User: My target is the GRAM domain of human TBC1 domain family member 9, and my binder is an antibody Fv.

Target: ERYRALFRLPKDEKLDGHTDCTLWTPFNKMHILGQMFVSTNYICFTSKEENLCSLIIPLREVTIVEKAD

Starting design: VH: QVQLQQSGPRLVRPSQTLSLTCAISGDSISNNYIFWSWIRQSPSRGLEWLGRTLIGYFFFNDYAVSVKSRITVNPDTSRNQFTLQLNSVTPEDTALYYCARAVWDDDTDSDYGFDYWGQGTLVTVSS VL: QSALTQPASVSGSPGQSITISCTGTSSDIGRYNEVNWYQQHPDKAPKVLLYEVSKRPSGVSSRFSGSKSGNTASLTISGLQAEDQADYHCSSNTDSSPRVFGGGTKLTVL

A model of the two together, with the target as the first chain:
Amino acid sequence: ERYRALFRLPKDEKLDGHTDCTLWTPFNKMHILGQMFVSTNYICFTSKEENLCSLIIPLREVTIVEKAD
Amino acid sequence: QVQLQQSGPRLVRPSQTLSLTCAISGDSISNNYIFWSWIRQSPSRGLEWLGRTLIGYFFFNDYAVSVKSRITVNPDTSRNQFTLQLNSVTPEDTALYYCARAVWDDDTDSDYGFDYWGQGTLVTVSS
Amino acid sequence: QSALTQPASVSGSPGQSITISCTGTSSDIGRYNEVNWYQQHPDKAPKVLLYEVSKRPSGVSSRFSGSKSGNTASLTISGLQAEDQADYHCSSNTDSSPRVFGGGTKLTVL
């Protein structure tokens, strides 16, 4: 419920899990502290610093998942 | 054709907030590959990048260290525009202010440069 | 402020080649291939000439070329023309900022 409101997701979206993590972004070449959320149809991220960065990815649009160095 | 139209006051008193608007036509502010920036130019410091916003799958804001404590760049998707707010201005903030577009190249993790600029707004900060 | 150093002015005669330098550090030009060059005529906004060190946008003459070596990037203008008289700015990504600019170079065509 809180998860769906935070990212404005569909009413029937179910959260599967979440974790603290960092998101590396090529835009500023930095690791951004925040939380990642995985649900039935979405991967989402929000930064710990307010209004810095967030990400909402529909899982059907994910084509590749790789481990990186 | 993409056009960036600026508006806002040209005279601001010290300690007040400088506020400028950049209206976009011929393109959408919501795009996964486009950054919308504010840049200023003065005789003493030349061109200075101030900050940018990107709105798509990412919601991302980024600011120059020199102004980070005083600046906000706000996108407005309903009006297809973005604003600059710079708080607590001093005469050293006197400059010609531009908004500009940069398309992101995700093959090289860089941009193609600032390819469209607004017309410029000369802002004077004076008593 | 900017760590990118450009000569304040350069000059050349029509038909000649000139080069404008842009010197940074190992934390910007020396590290990233994100050097852009801009041309700015009086009372006008800058116009991008080159991006990613040496690539030209559509519509930019092949007389404009770019390179870098170590911490220094260079813009070369061949076949100099009167219309090339303008200010030229370099920019780069840095470890601490997505964009810094050089101080600018005024090109005079003699």

Where is the site?

Model: Numbering is sequential along each chain, with no antibody scheme. Heavy-chain CDR-H2 pairs backbone to backbone with target L52, S54 and I56. Heavy-chain aromatics gather around target loop residues P26 and F27, while the light chain meets target K29. All structures and outcomes here are predictions, with no measured affinities behind them.

User: The first mutant is heavy-chain W104F/D109Y with light-chain N93F. W104 rests on target P26 and F27, D109 meets P26 and K29, and N93 grazes K29. How is the favourability of binding affected?

Model: It is predicted to go up, so this becomes the template for subsequent mutants. Heavy-chain F104 keeps its contacts, Y109 adds target W24, and light-chain F93 lies against target N28 and K29. The added rings probably bury more surface, though no single substitution can take the credit.

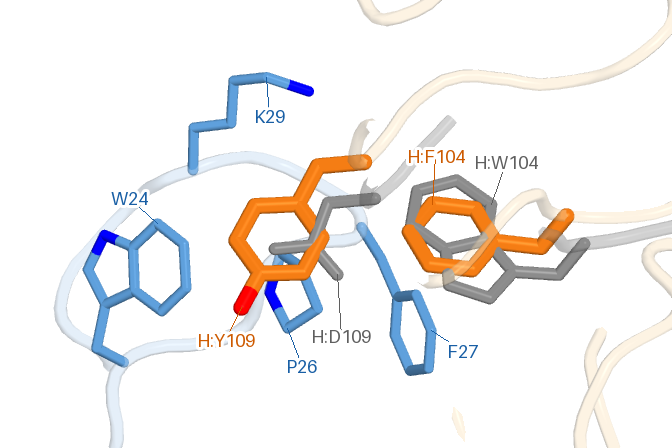
Heavy-chain D109Y/W104F, old side chains gray and new orange, with target W24, P26, F27 and K29 in blue. Dashes in these pictures mark polar contacts in a single prediction; only those that persist from model to model count as bonds in the text.

User: Heavy-chain F35, F58 and F60 all touch target F27, and the latter two also reach C53. Before I order F35M/F58G/F60M, does it hurt binding?

Model: No, it is predicted to be essentially neutral, and the template stays. M35 and G58 hardly reach the target, while M60 covers target T25, F27 and C53. The contacts don't explain why losing so much packing is tolerated.

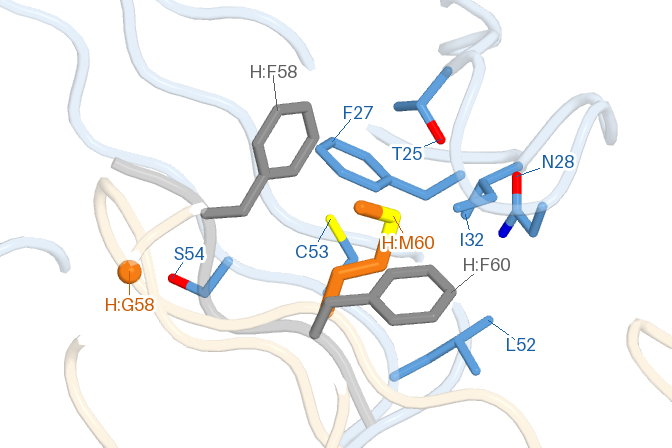
Heavy-chain F60M/F58G near target T25, F27, C53 and S54.

User: Label heavy-chain F35G/N61V with light-chain Y32D as gain, loss or neutral. F35 touches target F27, N61 hydrogen-bonds to the target backbone at N51 and L52, and Y32 leans on target K29.

Model: A large predicted loss. G35 loses contact, and V61 keeps only the L52 bond, since valine's side chain cannot hydrogen-bond. Light-chain D32 forms a salt bridge with K29, which apparently cannot compensate.

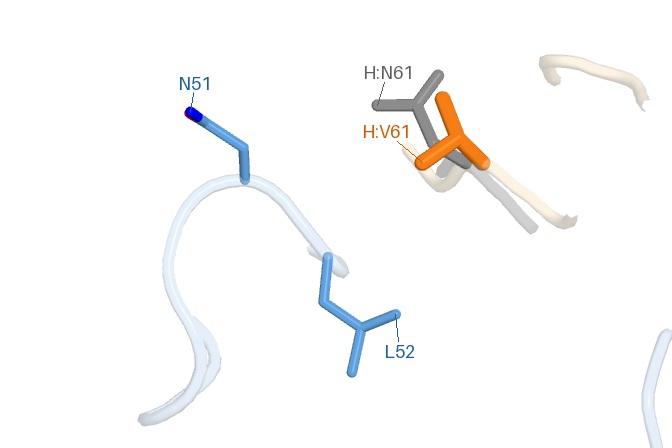
Heavy-chain N61V beside target N51 and L52.

User: Does heavy-chain F59V/F104W with light-chain F93D hurt binding? F59 pairs with the backbone of target S54, F104 covers target P26 and F27, and F93 meets target N28 and K29.

Model: Yes, predicted binding suffers badly. V59 and W104 keep those contacts, but D93 only brushes K29, and light-chain Y32 loses its hold on that lysine. Lost light-chain packing seems the likeliest cause.

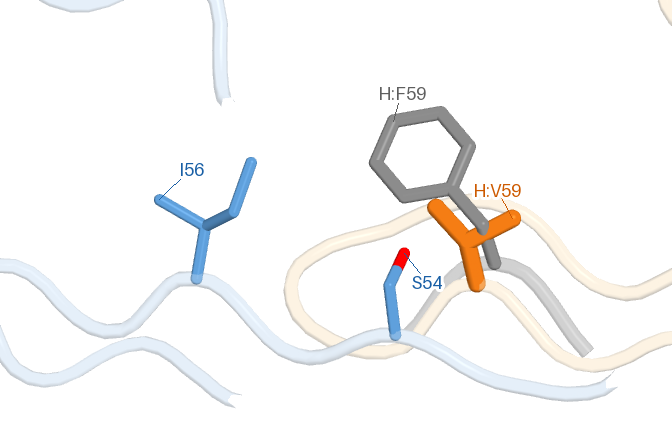
Heavy-chain F59V beside target S54 and I56.

User: Should heavy-chain F59L/F104W/Y109G go into affinity maturation? F59 and F104 sit as before, while Y109 lies on target W24 and P26 and bonds to K29 through its own backbone.

Model: No, it is predicted to undermine binding. L59 and W104 preserve their contacts, whereas G109 retains only the backbone bond. Glycine leaves nothing to cover W24 or P26, which may explain the drop.

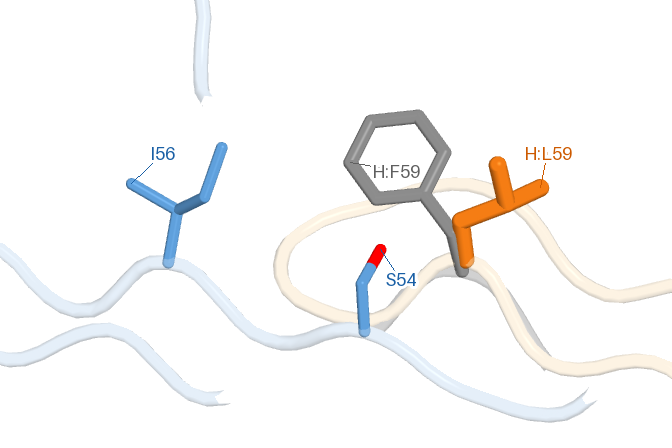
Heavy-chain F59L beside target S54 and I56.

User: Does heavy-chain R52F with light-chain E34W/F93W weaken the interaction? R52 hydrogen-bonds to the backbone of target F27, E34 forms a salt bridge with target K29, and F93 touches N28 and K29.

Model: Yes, the modelled interaction weakens sharply. The antibody cannot be placed reliably, so its new contacts are unknown. Trading polar partners for bulky rings plausibly disrupts the fit around the target loop.

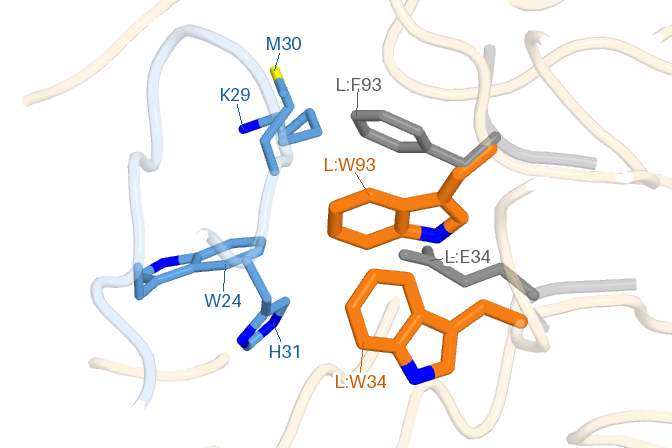
Light-chain F93W/E34W, with the old binder overlaid on the new pose, near target W24, K29, M30 and H31.

User: Heavy-chain F58 contacts target T25, F27, C53 and L55, and F59 pairs with target S54. What does F58I/F59N do to the favourability of binding?

Model: It is about unchanged in the prediction. I58 still reaches F27, C53 and L55, and N59 keeps the backbone bond, suggesting that neither position needs a ring.

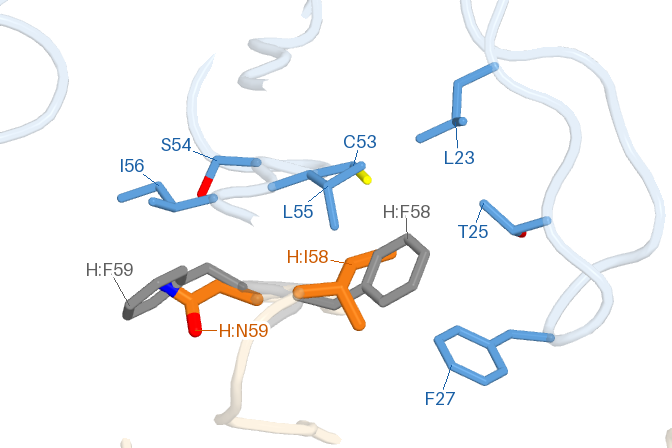
Heavy-chain F58I/F59N near target F27, C53, S54 and L55.

User: Before I order heavy-chain F58N/F60L/N61M, does it hurt? F58 and F60 share target F27 and C53, and N61 bonds to target N51 and L52.

Model: Yes, computed binding falls steeply. L60 keeps its contacts, but N58 touches only target L55, M61 loses the N51 bond, and heavy-chain Y57 lets go of target E61. Since a mutant with glycine at 58 was tolerated, I suspect position 61 most.

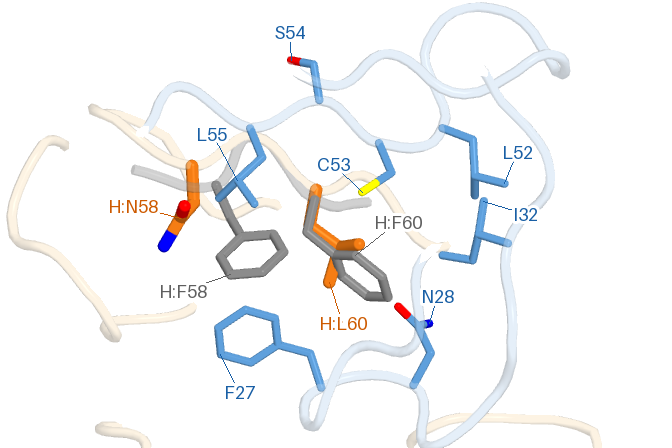
Heavy-chain F60L/F58N near target F27, N28, C53 and L55.

User: How would you label heavy-chain F58I alone, replacing the ring against target T25, F27, C53 and L55?

Model: Neutral, by prediction. Isoleucine keeps all but T25, which heavy-chain F60 picks up. A smaller hydrophobic side chain seems sufficient here.

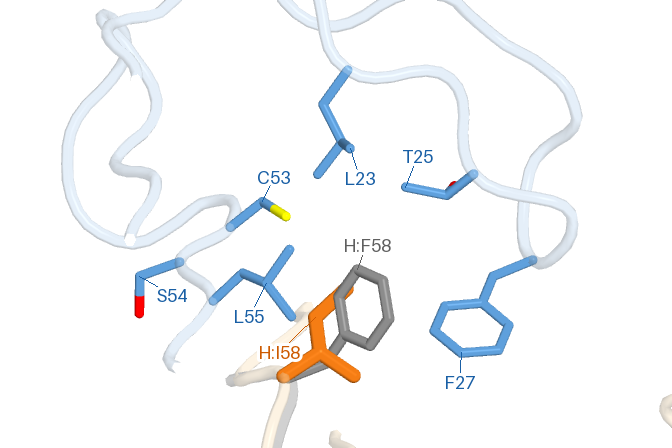
Heavy-chain F58I near target T25, F27, C53 and L55.

User: Does heavy-chain Y109E with light-chain Y32D/F93S hurt binding? Y109 covers target W24 and P26, while Y32 and F93 both lean on target K29.

Model: Yes, it is expected to hurt. E109 loses W24, D32 only skims K29, and S93 makes no lasting contact. New hydrogen bonds to target N28 appear elsewhere, but apparently do not replace the aromatic packing.

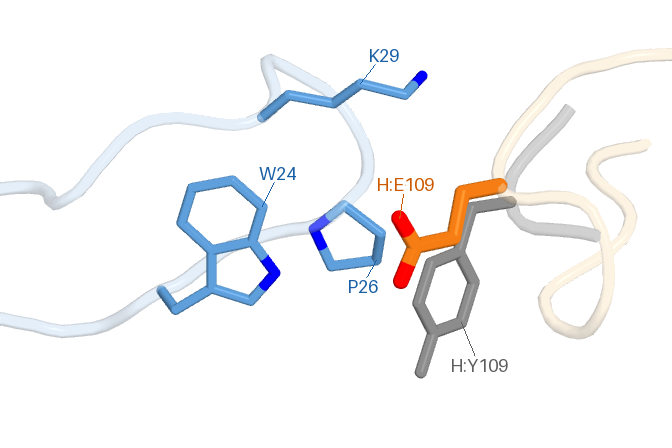
Heavy-chain Y109E with target W24, P26 and K29.

User: Heavy-chain N61 bonds to target N51 and L52, and F104 rests on target P26 and F27. Does N61M/F104G belong in affinity maturation?

Model: No, it lowers predicted binding. M61 loses the N51 bond, G104 scarcely reaches F27, and heavy-chain R52, L54 and F58 lose their F27 contacts too. Either substitution could be responsible.

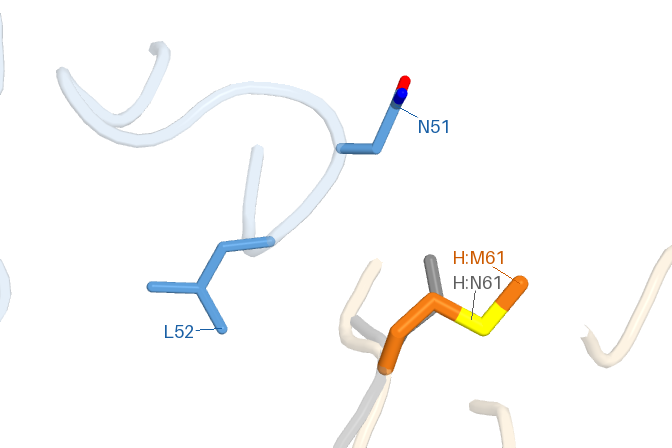
Heavy-chain N61M beside target N51 and L52.

User: Does heavy-chain F59L/F104W weaken the interaction? The old residues meet target S54 and target P26 and F27, respectively.

Model: No, the modelled interaction is essentially unaffected, and those contacts persist. The earlier mutant that also carried Y109G fared worse, which points to the glycine as the cause of that loss.

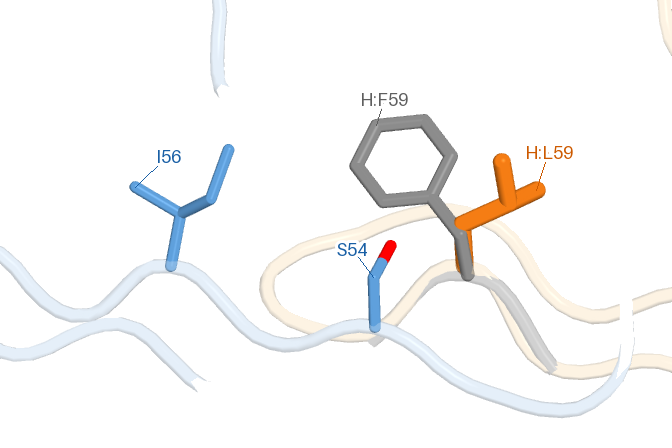
Heavy-chain F59L with target S54 and I56.

User: How does heavy-chain Y109D with light-chain F93D affect the favourability of binding? Y109 lies against target W24 and P26, and F93 against target N28 and K29.

Model: It is predicted to go down a long way. D109 loses W24, D93 hardly meets K29, and light-chain Y32 comes off K29 as well. Despite its positive charge, this lysine seems better served by a ring along its hydrocarbon stem than by another acid.

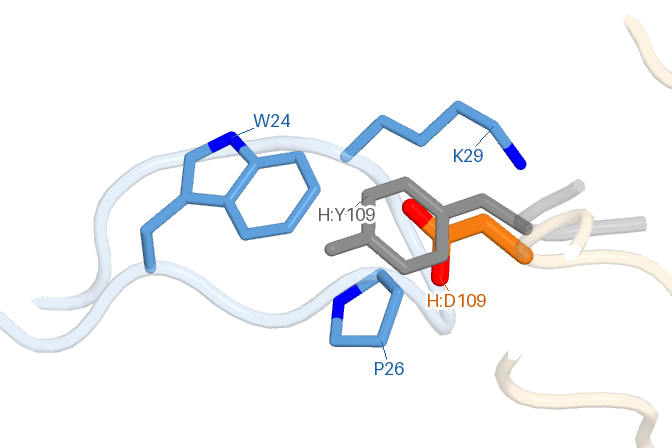
Heavy-chain Y109D with target W24, P26 and K29.

User: Heavy-chain F59 holds target S54 only through its backbone. Before F59N goes on the order sheet, does it hurt?

Model: No, it helps slightly in the prediction and becomes the template. The same backbone bond remains, so the contacts don't explain the gain.

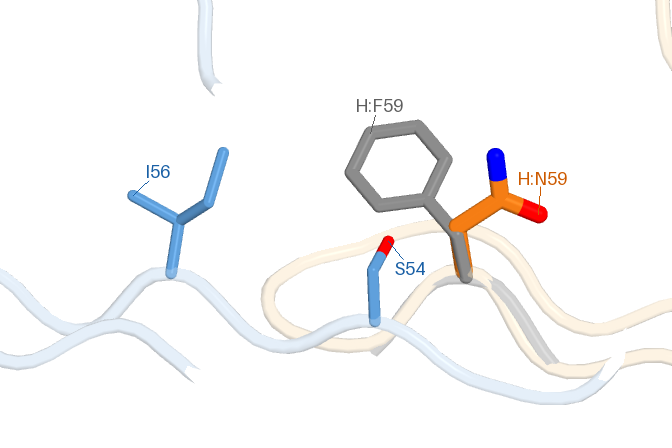
Heavy-chain F59N beside target S54 and I56.

User: Is heavy-chain F60I/F104N a gain, a loss or neutral? F60 touches target F27, N28 and C53, and F104 touches P26 and F27.

Model: Neutral, as computed. Both new residues retain only F27, and heavy-chain Y109 loses target W24 and K29. New contacts may compensate: heavy-chain Y33 reaches F27, while heavy-chain N59 and D62 hydrogen-bond to target S54 and N28, respectively.

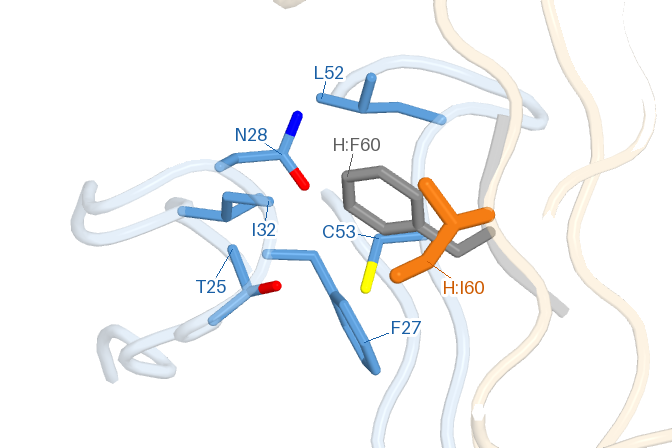
Heavy-chain F60I near target T25, F27, N28 and C53.

User: Does heavy-chain F58I/D106Y hurt binding? In this template F58 contacts target L23, F27, C53 and L55, while D106 has no stable target partner.

Model: No, it is predicted to help slightly, and both substitutions enter the template. I58 keeps F27 and L55, and Y106 settles onto target P26 and F27. Since F58I was neutral earlier, the tyrosine's added packing is the likelier source.

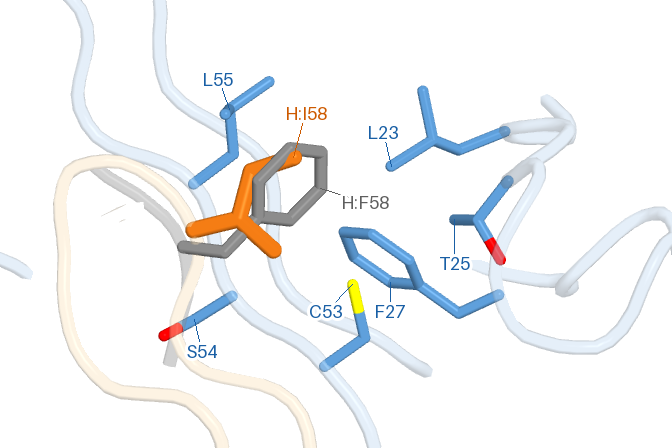
Heavy-chain F58I near target L23, F27, C53 and L55.

User: Should heavy-chain Y109D alone go into affinity maturation? Y109 still covers target W24 and P26.

Model: It is optional, as predicted binding is about the same, and the template keeps Y109. D109 loses W24 but holds the backbone bond to target K29 and, unlike glycine, still touches P26. That suggests light-chain F93D drove the loss when the two were combined, although the template has since changed.

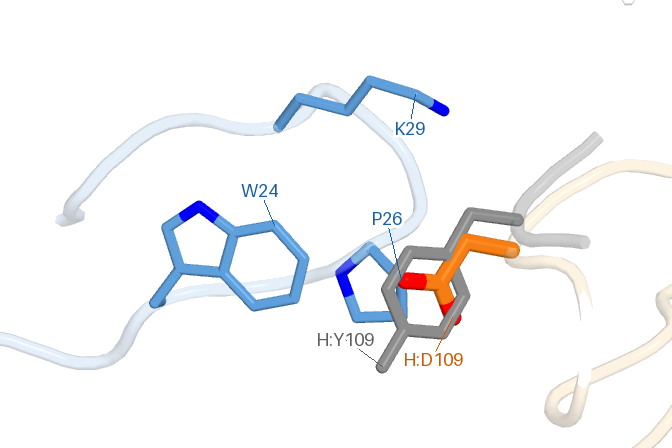
Heavy-chain Y109D beside target W24, P26 and K29.

User: Does heavy-chain N59R with light-chain F93D weaken the interaction? N59 pairs with target S54, and F93 rests on target N28 and K29.

Model: Yes, the modelled interaction weakens. R59 keeps the backbone bond. D93 forms a salt bridge with K29, but light-chain E34 loses its own, so the ring seems to be given up for a mere exchange of partners. A cost from the arginine cannot be excluded.

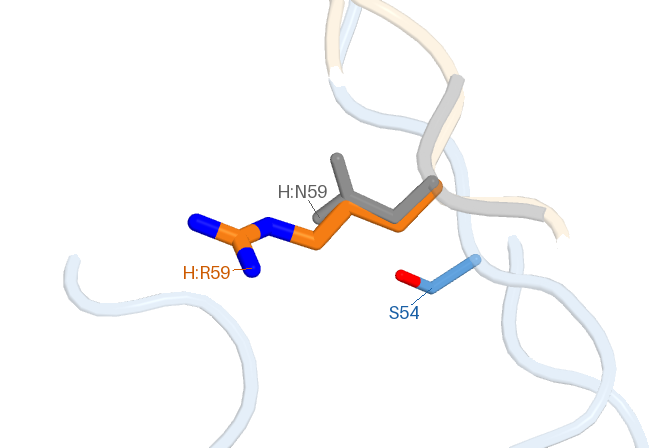
Heavy-chain N59R beside target S54.

User: What happens to the favourability of binding with heavy-chain R52F/I58M and light-chain E34D? R52 bonds to the backbone of target F27, I58 touches F27 and L55, and E34 pairs with target K29.

Model: It goes down in the prediction. F52 lies on target F27 and N28, M58 meets target C53 and L55, and D34 keeps the salt bridge. However, the arginine's hydrogen bond is gone, heavy-chain F60 leaves F27, and heavy-chain N61 loses target N51. The new ring may be displacing its neighbours.

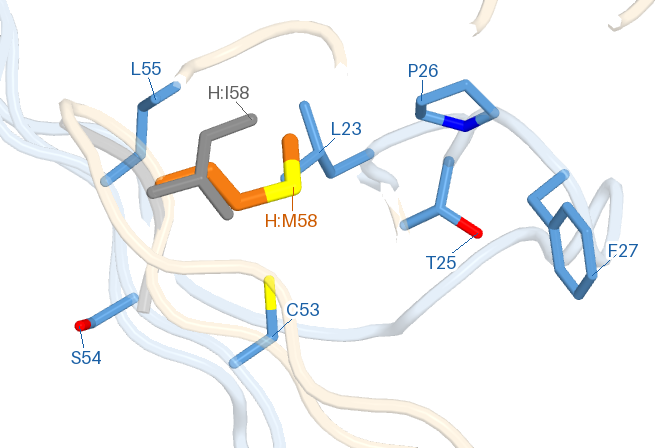
Heavy-chain I58M near target F27, C53 and L55.

User: Which design is best overall?

Model: The one carrying heavy-chain F58I/F59N/W104F/D106Y/D109Y and light-chain N93F. It is predicted to bind far better than the start, with moderate confidence in the modelled interface.

Its sequence: VH: QVQLQQSGPRLVRPSQTLSLTCAISGDSISNNYIFWSWIRQSPSRGLEWLGRTLIGYINFNDYAVSVKSRITVNPDTSRNQFTLQLNSVTPEDTALYYCARAVFDYDTYSDYGFDYWGQGTLVTVSS VL: QSALTQPASVSGSPGQSITISCTGTSSDIGRYNEVNWYQQHPDKAPKVLLYEVSKRPSGVSSRFSGSKSGNTASLTISGLQAEDQADYHCSSFTDSSPRVFGGGTKLTVL

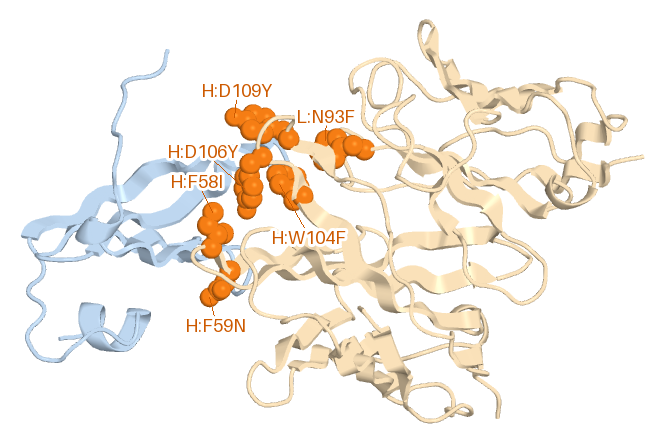
The final complex, target pale blue and binder pale orange, with side chains that differ from the start as orange spheres.

User: What does this target want from a binder?

Model: The predictions favour backbone pairing along target L52 to I56, supplied by heavy-chain Y57, N59 and N61. Position 59 accepts several side chains, with asparagine slightly ahead. At 61 they favour asparagine, whose amide reaches the backbone of target N51.

They also favour hydrophobic cover over target P26 and F27, from heavy-chain F35, L54, I58, F60, F104, Y106 and Y109, with heavy-chain R52 bonding to the F27 backbone. This cover is fairly forgiving, as several of its rings can be replaced. Around target K29, they favour light-chain E34 for the charge and the rings of light-chain Y32 and F93 for packing.

They argue against acids at light-chain 32 or 93, glycine at heavy-chain 109, and hydrophobic replacements for heavy-chain R52 or N61. Each of those warnings rests on mutants with several substitutions, so the individual costs are inferred.